Engineer: How does a nanobody grip a helical surface where greasy side chains lie among charged ones? The target is a Moraxella VapC family toxin, from a type II toxin-antitoxin system.

Target: MTKLLIDTDVMIKLTRGNNQAIQLLNTYQKQHQLCVSSINRYELLIGSRNKSELKDLLELLTFFNTLSLNNEIAQMAEKLIIDYNLSHNLQLADALIASTALVNDVGLLSRNKKDFQYTDKINLISYPNS

Starting nanobody: QVQLVESGGGLVQAGGSLRLSCAASGRTFSRYDSGWFRQAPGKEREFVAAIRRSDGSTYYADSVKGRFTISRDNAKNTVYLQMNSLKPEDTAVYYCAAVVAIVYDGVVGFLVAYWGQGTQVTVSS

Folding the sequences together gives this model.
Amino acid sequence: MTKLLIDTDVMIKLTRGNNQAIQLLNTYQKQHQLCVSSINRYELLIGSRNKSELKDLLELLTFFNTLSLNNEIAQMAEKLIIDYNLSHNLQLADALIASTALVNDVGLLSRNKKDFQYTDKINLISYPNS
Amino acid sequence: QVQLVESGGGLVQAGGSLRLSCAASGRTFSRYDSGWFRQAPGKEREFVAAIRRSDGSTYYADSVKGRFTISRDNAKNTVYLQMNSLKPEDTAVYYCAAVVAIVYDGVVGFLVAYWGQGTQVTVSS
């Protein structure tokens, strides 16, 4: 199965019981191996407010393949920041997420395509109503 | 690796009761929480009820609280939905699901791993 990288904003909708996100990820997991980047993982973990939420989140993340940060992704992220920070205000987290998608040659599912669409060669997968 | 088969659906008058059953099979069923979802014609599938495997905690959609009860018999690998005080608005196809339930920021969310085939519930006025 092809891999699909799930951005933090989609994961947040899932954790909050959004019916659209639940149905969408059920559909995509039949066709794709669902993945998260190290950065998506860190953003979700930081958002936990107590040990119960953290425990539930850690269990949920065992069902996703983590595309780990490495030297190639870090170097790509620096290139993206040089290319797009001044022109498009590309933020550090988005640069690392986009670089994870590019280095691993995977599509990125995000609710906020405007944060990524200017990035050269990125394969954005549309979230419905976006 | 998990198969879910619902039963117990049918036609019932408003105010009546039905009990849905979901027979689960597969070696990994014990890894998952259990849930019931429903889909009315022309509408998106929506959450109804869930039960956590770890401590048996239950969660319900607001539209069914106080009327529906989810339970799970681990010895029989069976999940139940007792539906009381049924309304025409409860008419839908009901789906059993194996899920990973998460309570985050005070809200219950889910990743659905497996769906059943569904059973029709029709509530006449």

Analyst: It has to cover the hydrocarbon while accommodating the charges. Every structure and outcome here is a model's prediction, with no measurement behind it. Numbering runs sequentially along each chain. The nanobody starts with CDR3 against target Leu60 and Phe63, and salt bridges to target Arg16, Arg49 and Asp56. Each step mutates the incumbent, the best design so far.

Engineer: Do proline in place of Ala101 and phenylalanine in place of Leu111, both in CDR3, make it stickier?

Analyst: No, it is predicted to be less sticky. Ala101 only grazes the target, but Leu111 nestles against target Leu14, Leu60, Phe63 and Phe64. Phenylalanine keeps only Phe64 of these, reaching Leu25 and Leu34 as the pose shifts. Either mutation could be responsible.

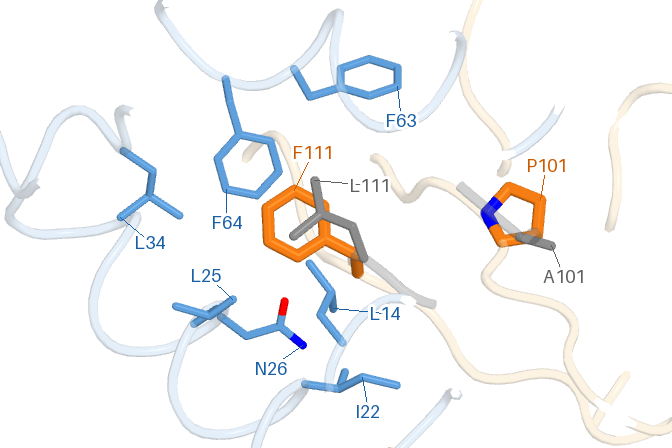
Phe111 and Pro101 with target Leu14, Leu25 and Phe64, showing old side chains in gray, new in orange and target residues in blue. Throughout, dashed lines are the polar contacts of just the one model drawn; the discussion ignores those that don't recur across predictions.

Engineer: Is the version with tyrosine in place of Arg31 a better binder?

Analyst: No, a far poorer one is predicted. This CDR1 arginine rests on target Phe63. With tyrosine no reliable pose emerges, so contacts cannot explain the loss.

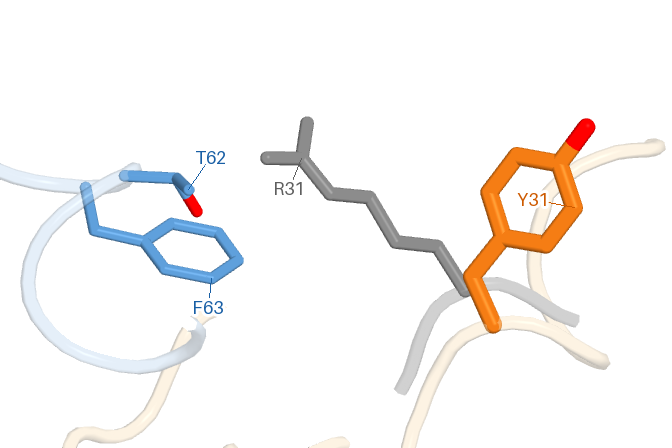
Tyrosine in place of Arg31, with target Thr62 and Phe63.

Engineer: With arginine in place of Ile102, how would it fare?

Analyst: Likely far worse, with no dependable pose. This CDR3 isoleucine sits among target Thr15, Asp56, Leu57 and Leu60, a partly greasy pocket that may not accommodate a long, charged side chain.

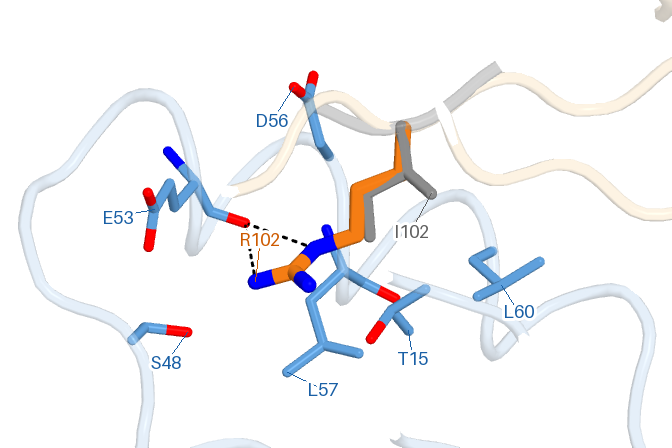
Arginine in place of Ile102, with target Thr15, Asp56 and Leu57.

Engineer: Do phenylalanine in place of Val100 and asparagine in place of Ile102 reduce the hold?

Analyst: No, the predicted hold is about the same, and the incumbent stays. Phe100 adds target Glu59 to valine's contacts with Leu60 and Phe63. Asn102 gives up most of isoleucine's packing but hydrogen-bonds to the target's Thr15 backbone. Gains and losses may cancel.

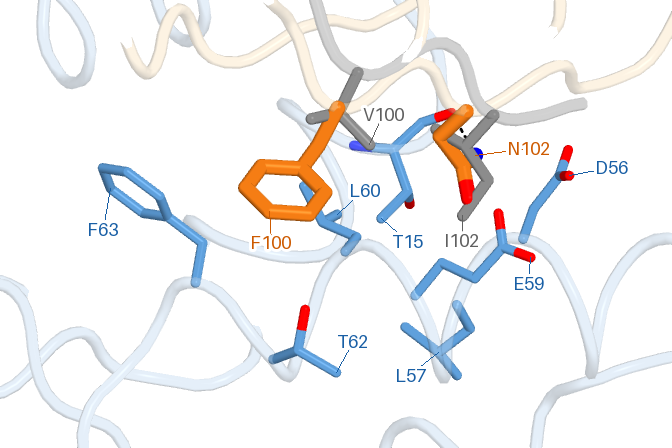
Phe100 and Asn102 with target Thr15, Glu59 and Phe63.

Engineer: Valine in place of Tyr32 would impair recognition. True?

Analyst: True, as modelled. This CDR1 tyrosine leans on target Phe63, which valine seems too short to reach. Neighbouring Arg31 loses that contact too.

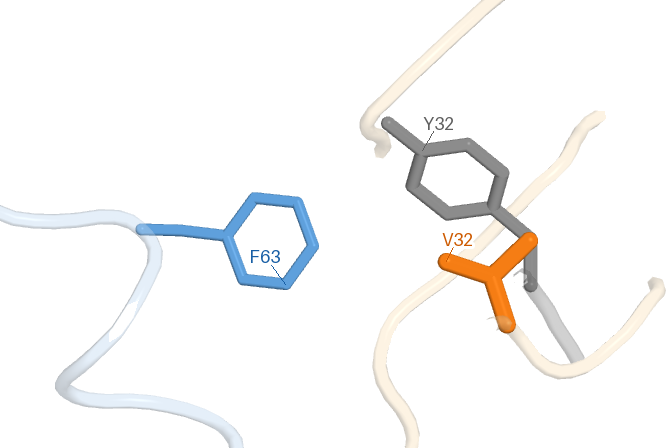
Valine in place of Tyr32, with target Phe63.

Engineer: Do glutamate in place of Tyr104 and glycine in place of Phe110 make it stickier?

Analyst: No, far less sticky by prediction, and the pose is uncertain. In CDR3, Tyr104 packs against target Thr15, Ser48 and Glu53 and hydrogen-bonds to nearby backbone, while Phe110 covers target Ile22. Both rings go together, so neither loss is isolated.

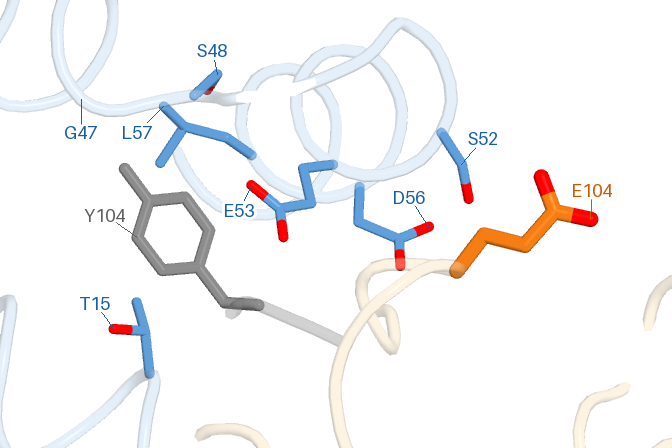
Glutamate in place of Tyr104, laid onto the earlier pose, with target Thr15, Ser48 and Glu53.

Engineer: Does proline in place of Leu111 give a better binder?

Analyst: No, a much poorer one is expected, without a trustworthy pose. Proline probably cannot fill leucine's hydrophobic seat, and it also constrains the loop's backbone.

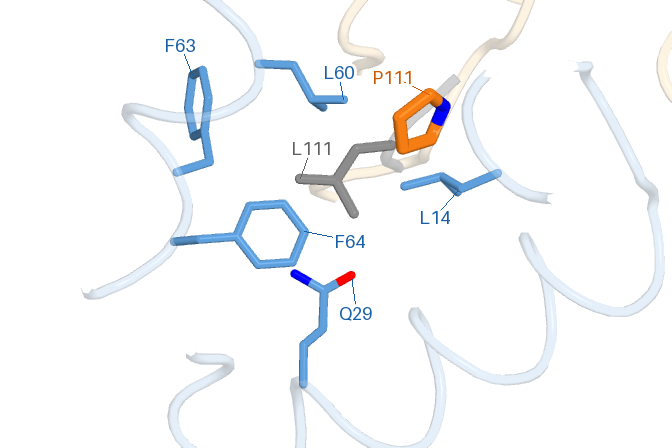
Proline in place of Leu111, laid onto the earlier pose, with target Leu14, Leu60 and Phe64.

Engineer: How would it fare with glutamate in place of both Tyr104 and Phe110?

Analyst: Likely far worse, again with no settled pose. One acid would plausibly face target Glu53 and the other greasy Ile22. Both failed pairs share Glu104, but both also remove Phe110.

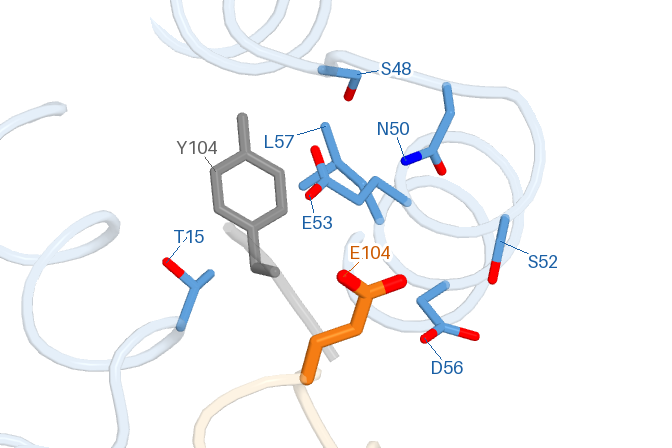
Glutamate in place of Tyr104, laid onto the earlier pose, with target Ser48, Glu53 and Asp56.

Engineer: Does phenylalanine in place of Ile102 loosen the hold?

Analyst: No, the predicted hold becomes firmer, making this the incumbent. The ring keeps target Thr15, Asp56 and Leu57 and trades Leu60 for Glu53, so a flat side chain may fit this pocket better. The binder's Phe110 also gains a backbone hydrogen bond to target Asn26.

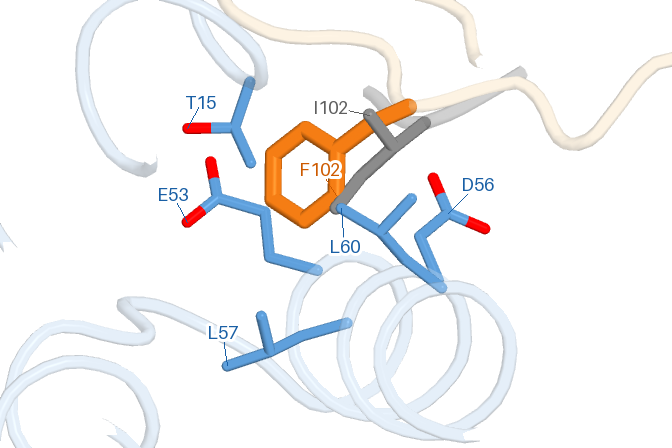
Phenylalanine in place of Ile102, with target Thr15, Glu53 and Leu57.

Engineer: Glycine in place of Asp105 would impair recognition. True?

Analyst: True, and severely in the prediction. This CDR3 aspartate forms a salt bridge with target Arg49, whereas glycine makes no lasting contact. Losing the charge pair is the likely cost, perhaps along with a floppier loop.

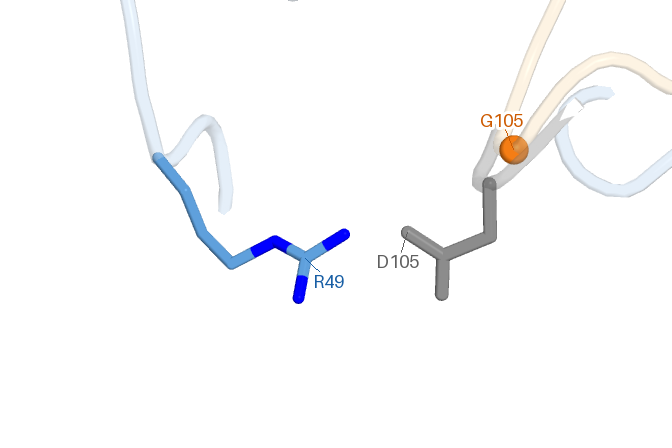
Glycine in place of Asp105, with target Arg49.

Engineer: Does valine in place of Leu111 make it stickier?

Analyst: No, far less sticky as computed, with no credible pose. Leucine here reaches target Asn26, Gln29, Leu60, Phe63 and Phe64. Valine is also hydrophobic, so length and shape seem to matter.

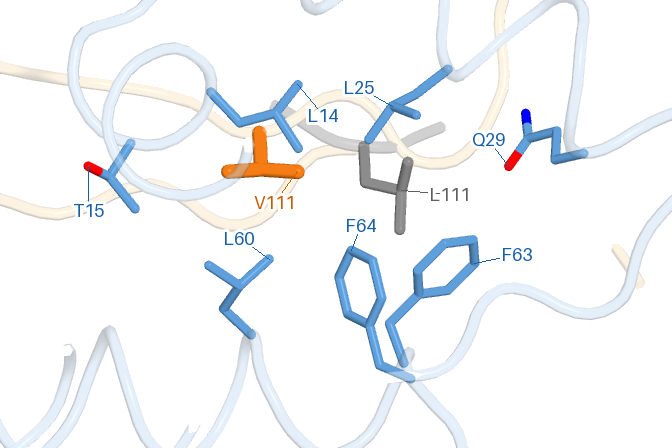
Valine in place of Leu111, with target Leu60, Phe63 and Phe64.

Engineer: Is the version with serine in place of Val107 a better binder?

Analyst: Yes, it is predicted to be better and becomes the incumbent. This CDR3 valine only brushes target Arg16 and Gly17, and serine just skims Arg16. Contacts don't explain the gain, though a polar group may suit a mostly exposed position.

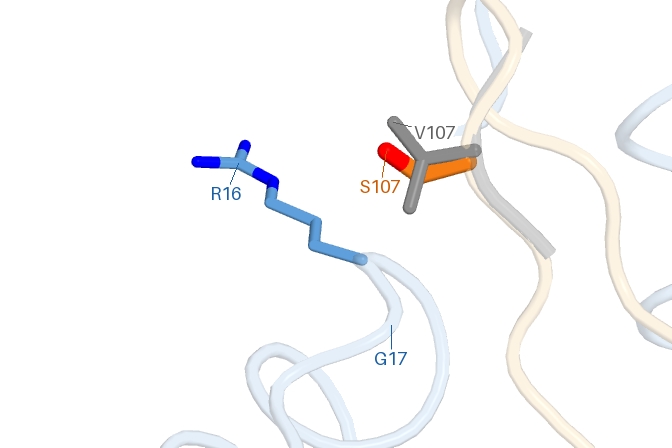
Serine in place of Val107, with target Arg16 and Gly17.

Engineer: With isoleucine in place of Val100, how would it fare?

Analyst: Likely worse. Isoleucine keeps target Leu60 and Phe63 but loses Glu59, which valine now touches. Size alone is a doubtful explanation, since phenylalanine was tolerated here alongside Asn102.

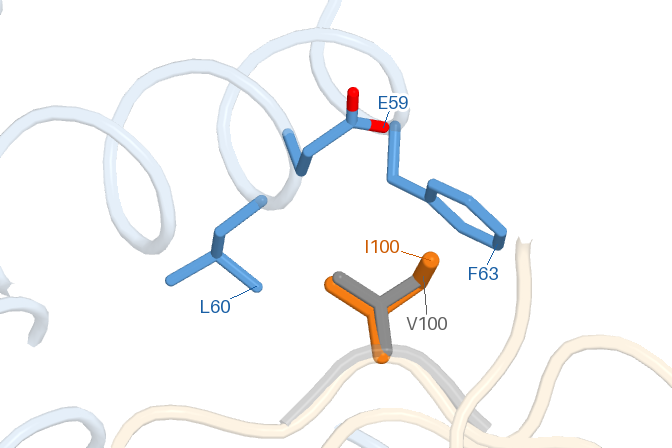
Isoleucine in place of Val100, with target Glu59, Leu60 and Phe63.

Engineer: Do leucine in place of Phe102 and isoleucine in place of Phe110 reduce the hold?

Analyst: Yes, the predicted hold is greatly reduced and the pose unresolved. One ring leaves the target's Thr15 pocket and the other leaves Ile22. Aliphatic replacements may cover these surfaces less well, but the effects cannot be separated.

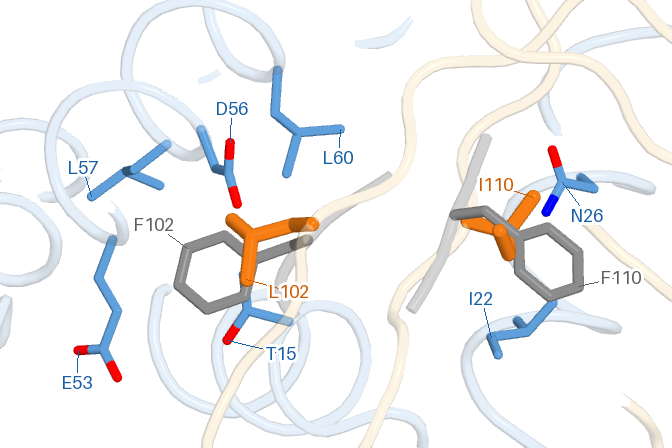
Leu102 and Ile110 with target Thr15, Ile22 and Leu57.

Engineer: Histidine in place of Phe102 would impair recognition. True?

Analyst: Not true; predicted recognition improves, and this becomes the incumbent. Histidine still packs against target Thr15, Asp56 and Leu57, and adds a hydrogen bond to the Thr15 backbone. It appears to combine phenylalanine's flat shape with asparagine's polar contact.

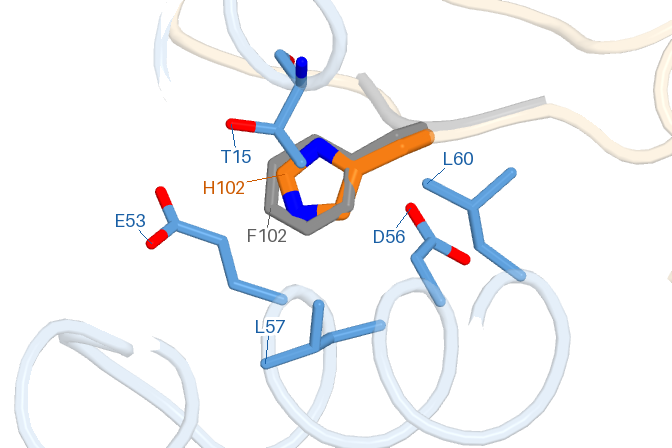
Histidine in place of Phe102, with target Thr15, Asp56 and Leu57.

Engineer: Does tyrosine in place of Gly109 make it stickier?

Analyst: No, it is modelled as far less sticky. This CDR3 glycine lies lightly against target Leu14, Thr15, Gly17 and Ile22. Tyrosine packs against Gly17 and Ile22, but the binder's Arg53 and Val100 lose target Glu59. The bulk may disturb how the loop sits.

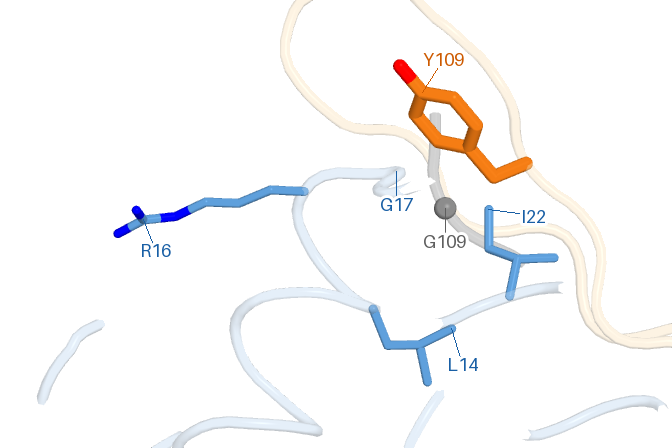
Tyrosine in place of Gly109, with target Gly17 and Ile22.

Engineer: Do methionine in place of Tyr32 and tryptophan in place of Asp105 give a better binder?

Analyst: No, a far poorer one is predicted. Met32 loses target Phe63. Trp105 lies against target Arg49 and hydrogen-bonds to the Gly47 backbone, but cannot form the salt bridge. The pose shifts, and His102 loses its hydrogen bond. Both positions also suffered when mutated singly, so both may contribute.

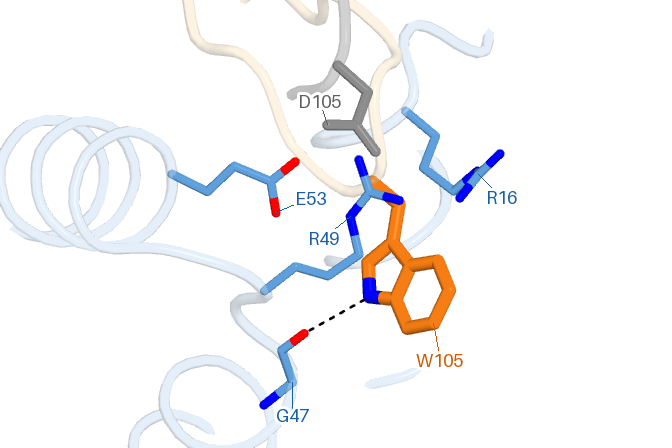
Tryptophan in place of Asp105, with the old binder laid onto the new pose, near target Gly47 and Arg49.

Engineer: How would it fare with methionine in place of Val99 and isoleucine in place of Val112?

Analyst: Likely better, and both CDR3 mutations are kept. Neither side chain at 99 makes steady target contact. Ile112 retains valine's backbone hydrogen bond to target Asn26 and adds one to Gln29. The loop may be better positioned, though neither mutation can take sole credit.

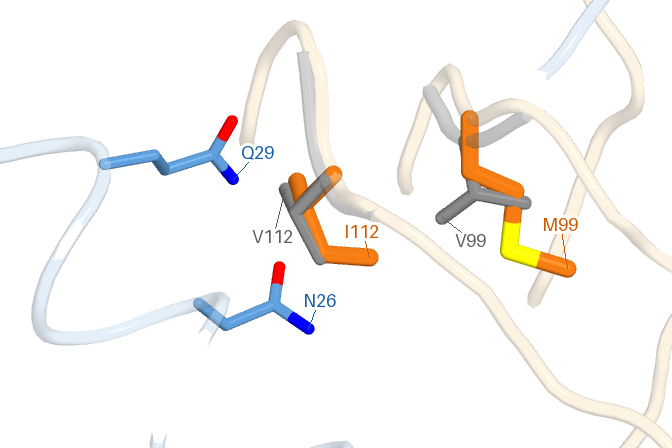
Ile112 and Met99 with target Asn26 and Gln29.

Engineer: Which design is best overall?

Analyst: This one, carrying Met99, His102, Ser107 and Ile112. It is predicted to bind far better than the start, with a confidently modelled interface.

Final nanobody: QVQLVESGGGLVQAGGSLRLSCAASGRTFSRYDSGWFRQAPGKEREFVAAIRRSDGSTYYADSVKGRFTISRDNAKNTVYLQMNSLKPEDTAVYYCAAMVAHVYDGSVGFLIAYWGQGTQVTVSS

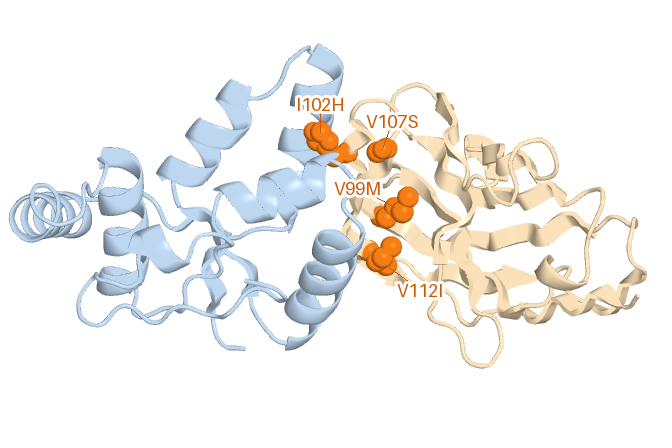
The final complex, with the target pale blue, the binder pale orange and side chains that differ from the start as orange spheres.

Engineer: What does this target want from a binder?

Analyst: The predictions favor covering the target's Leu60, Phe63 and Phe64 patch with leucine at 111, valine at 100 and tyrosine at 32. At 102 they favor a flat ring that can hydrogen-bond to target Thr15. Asp105 should stay paired with target Arg49, while binder Arg52 and Arg53 meet target Asp56 and Glu59. The rings at 104 and 110 look worth keeping, though they were changed only in pairs, and the backbone at 110 and 112 engages target Asn26. Serine suits 107, and Met99 with Ile112 is favored as a pair. Avoid arginine at 102, tyrosine at 31, bulk at 109, and shortening or stiffening 111.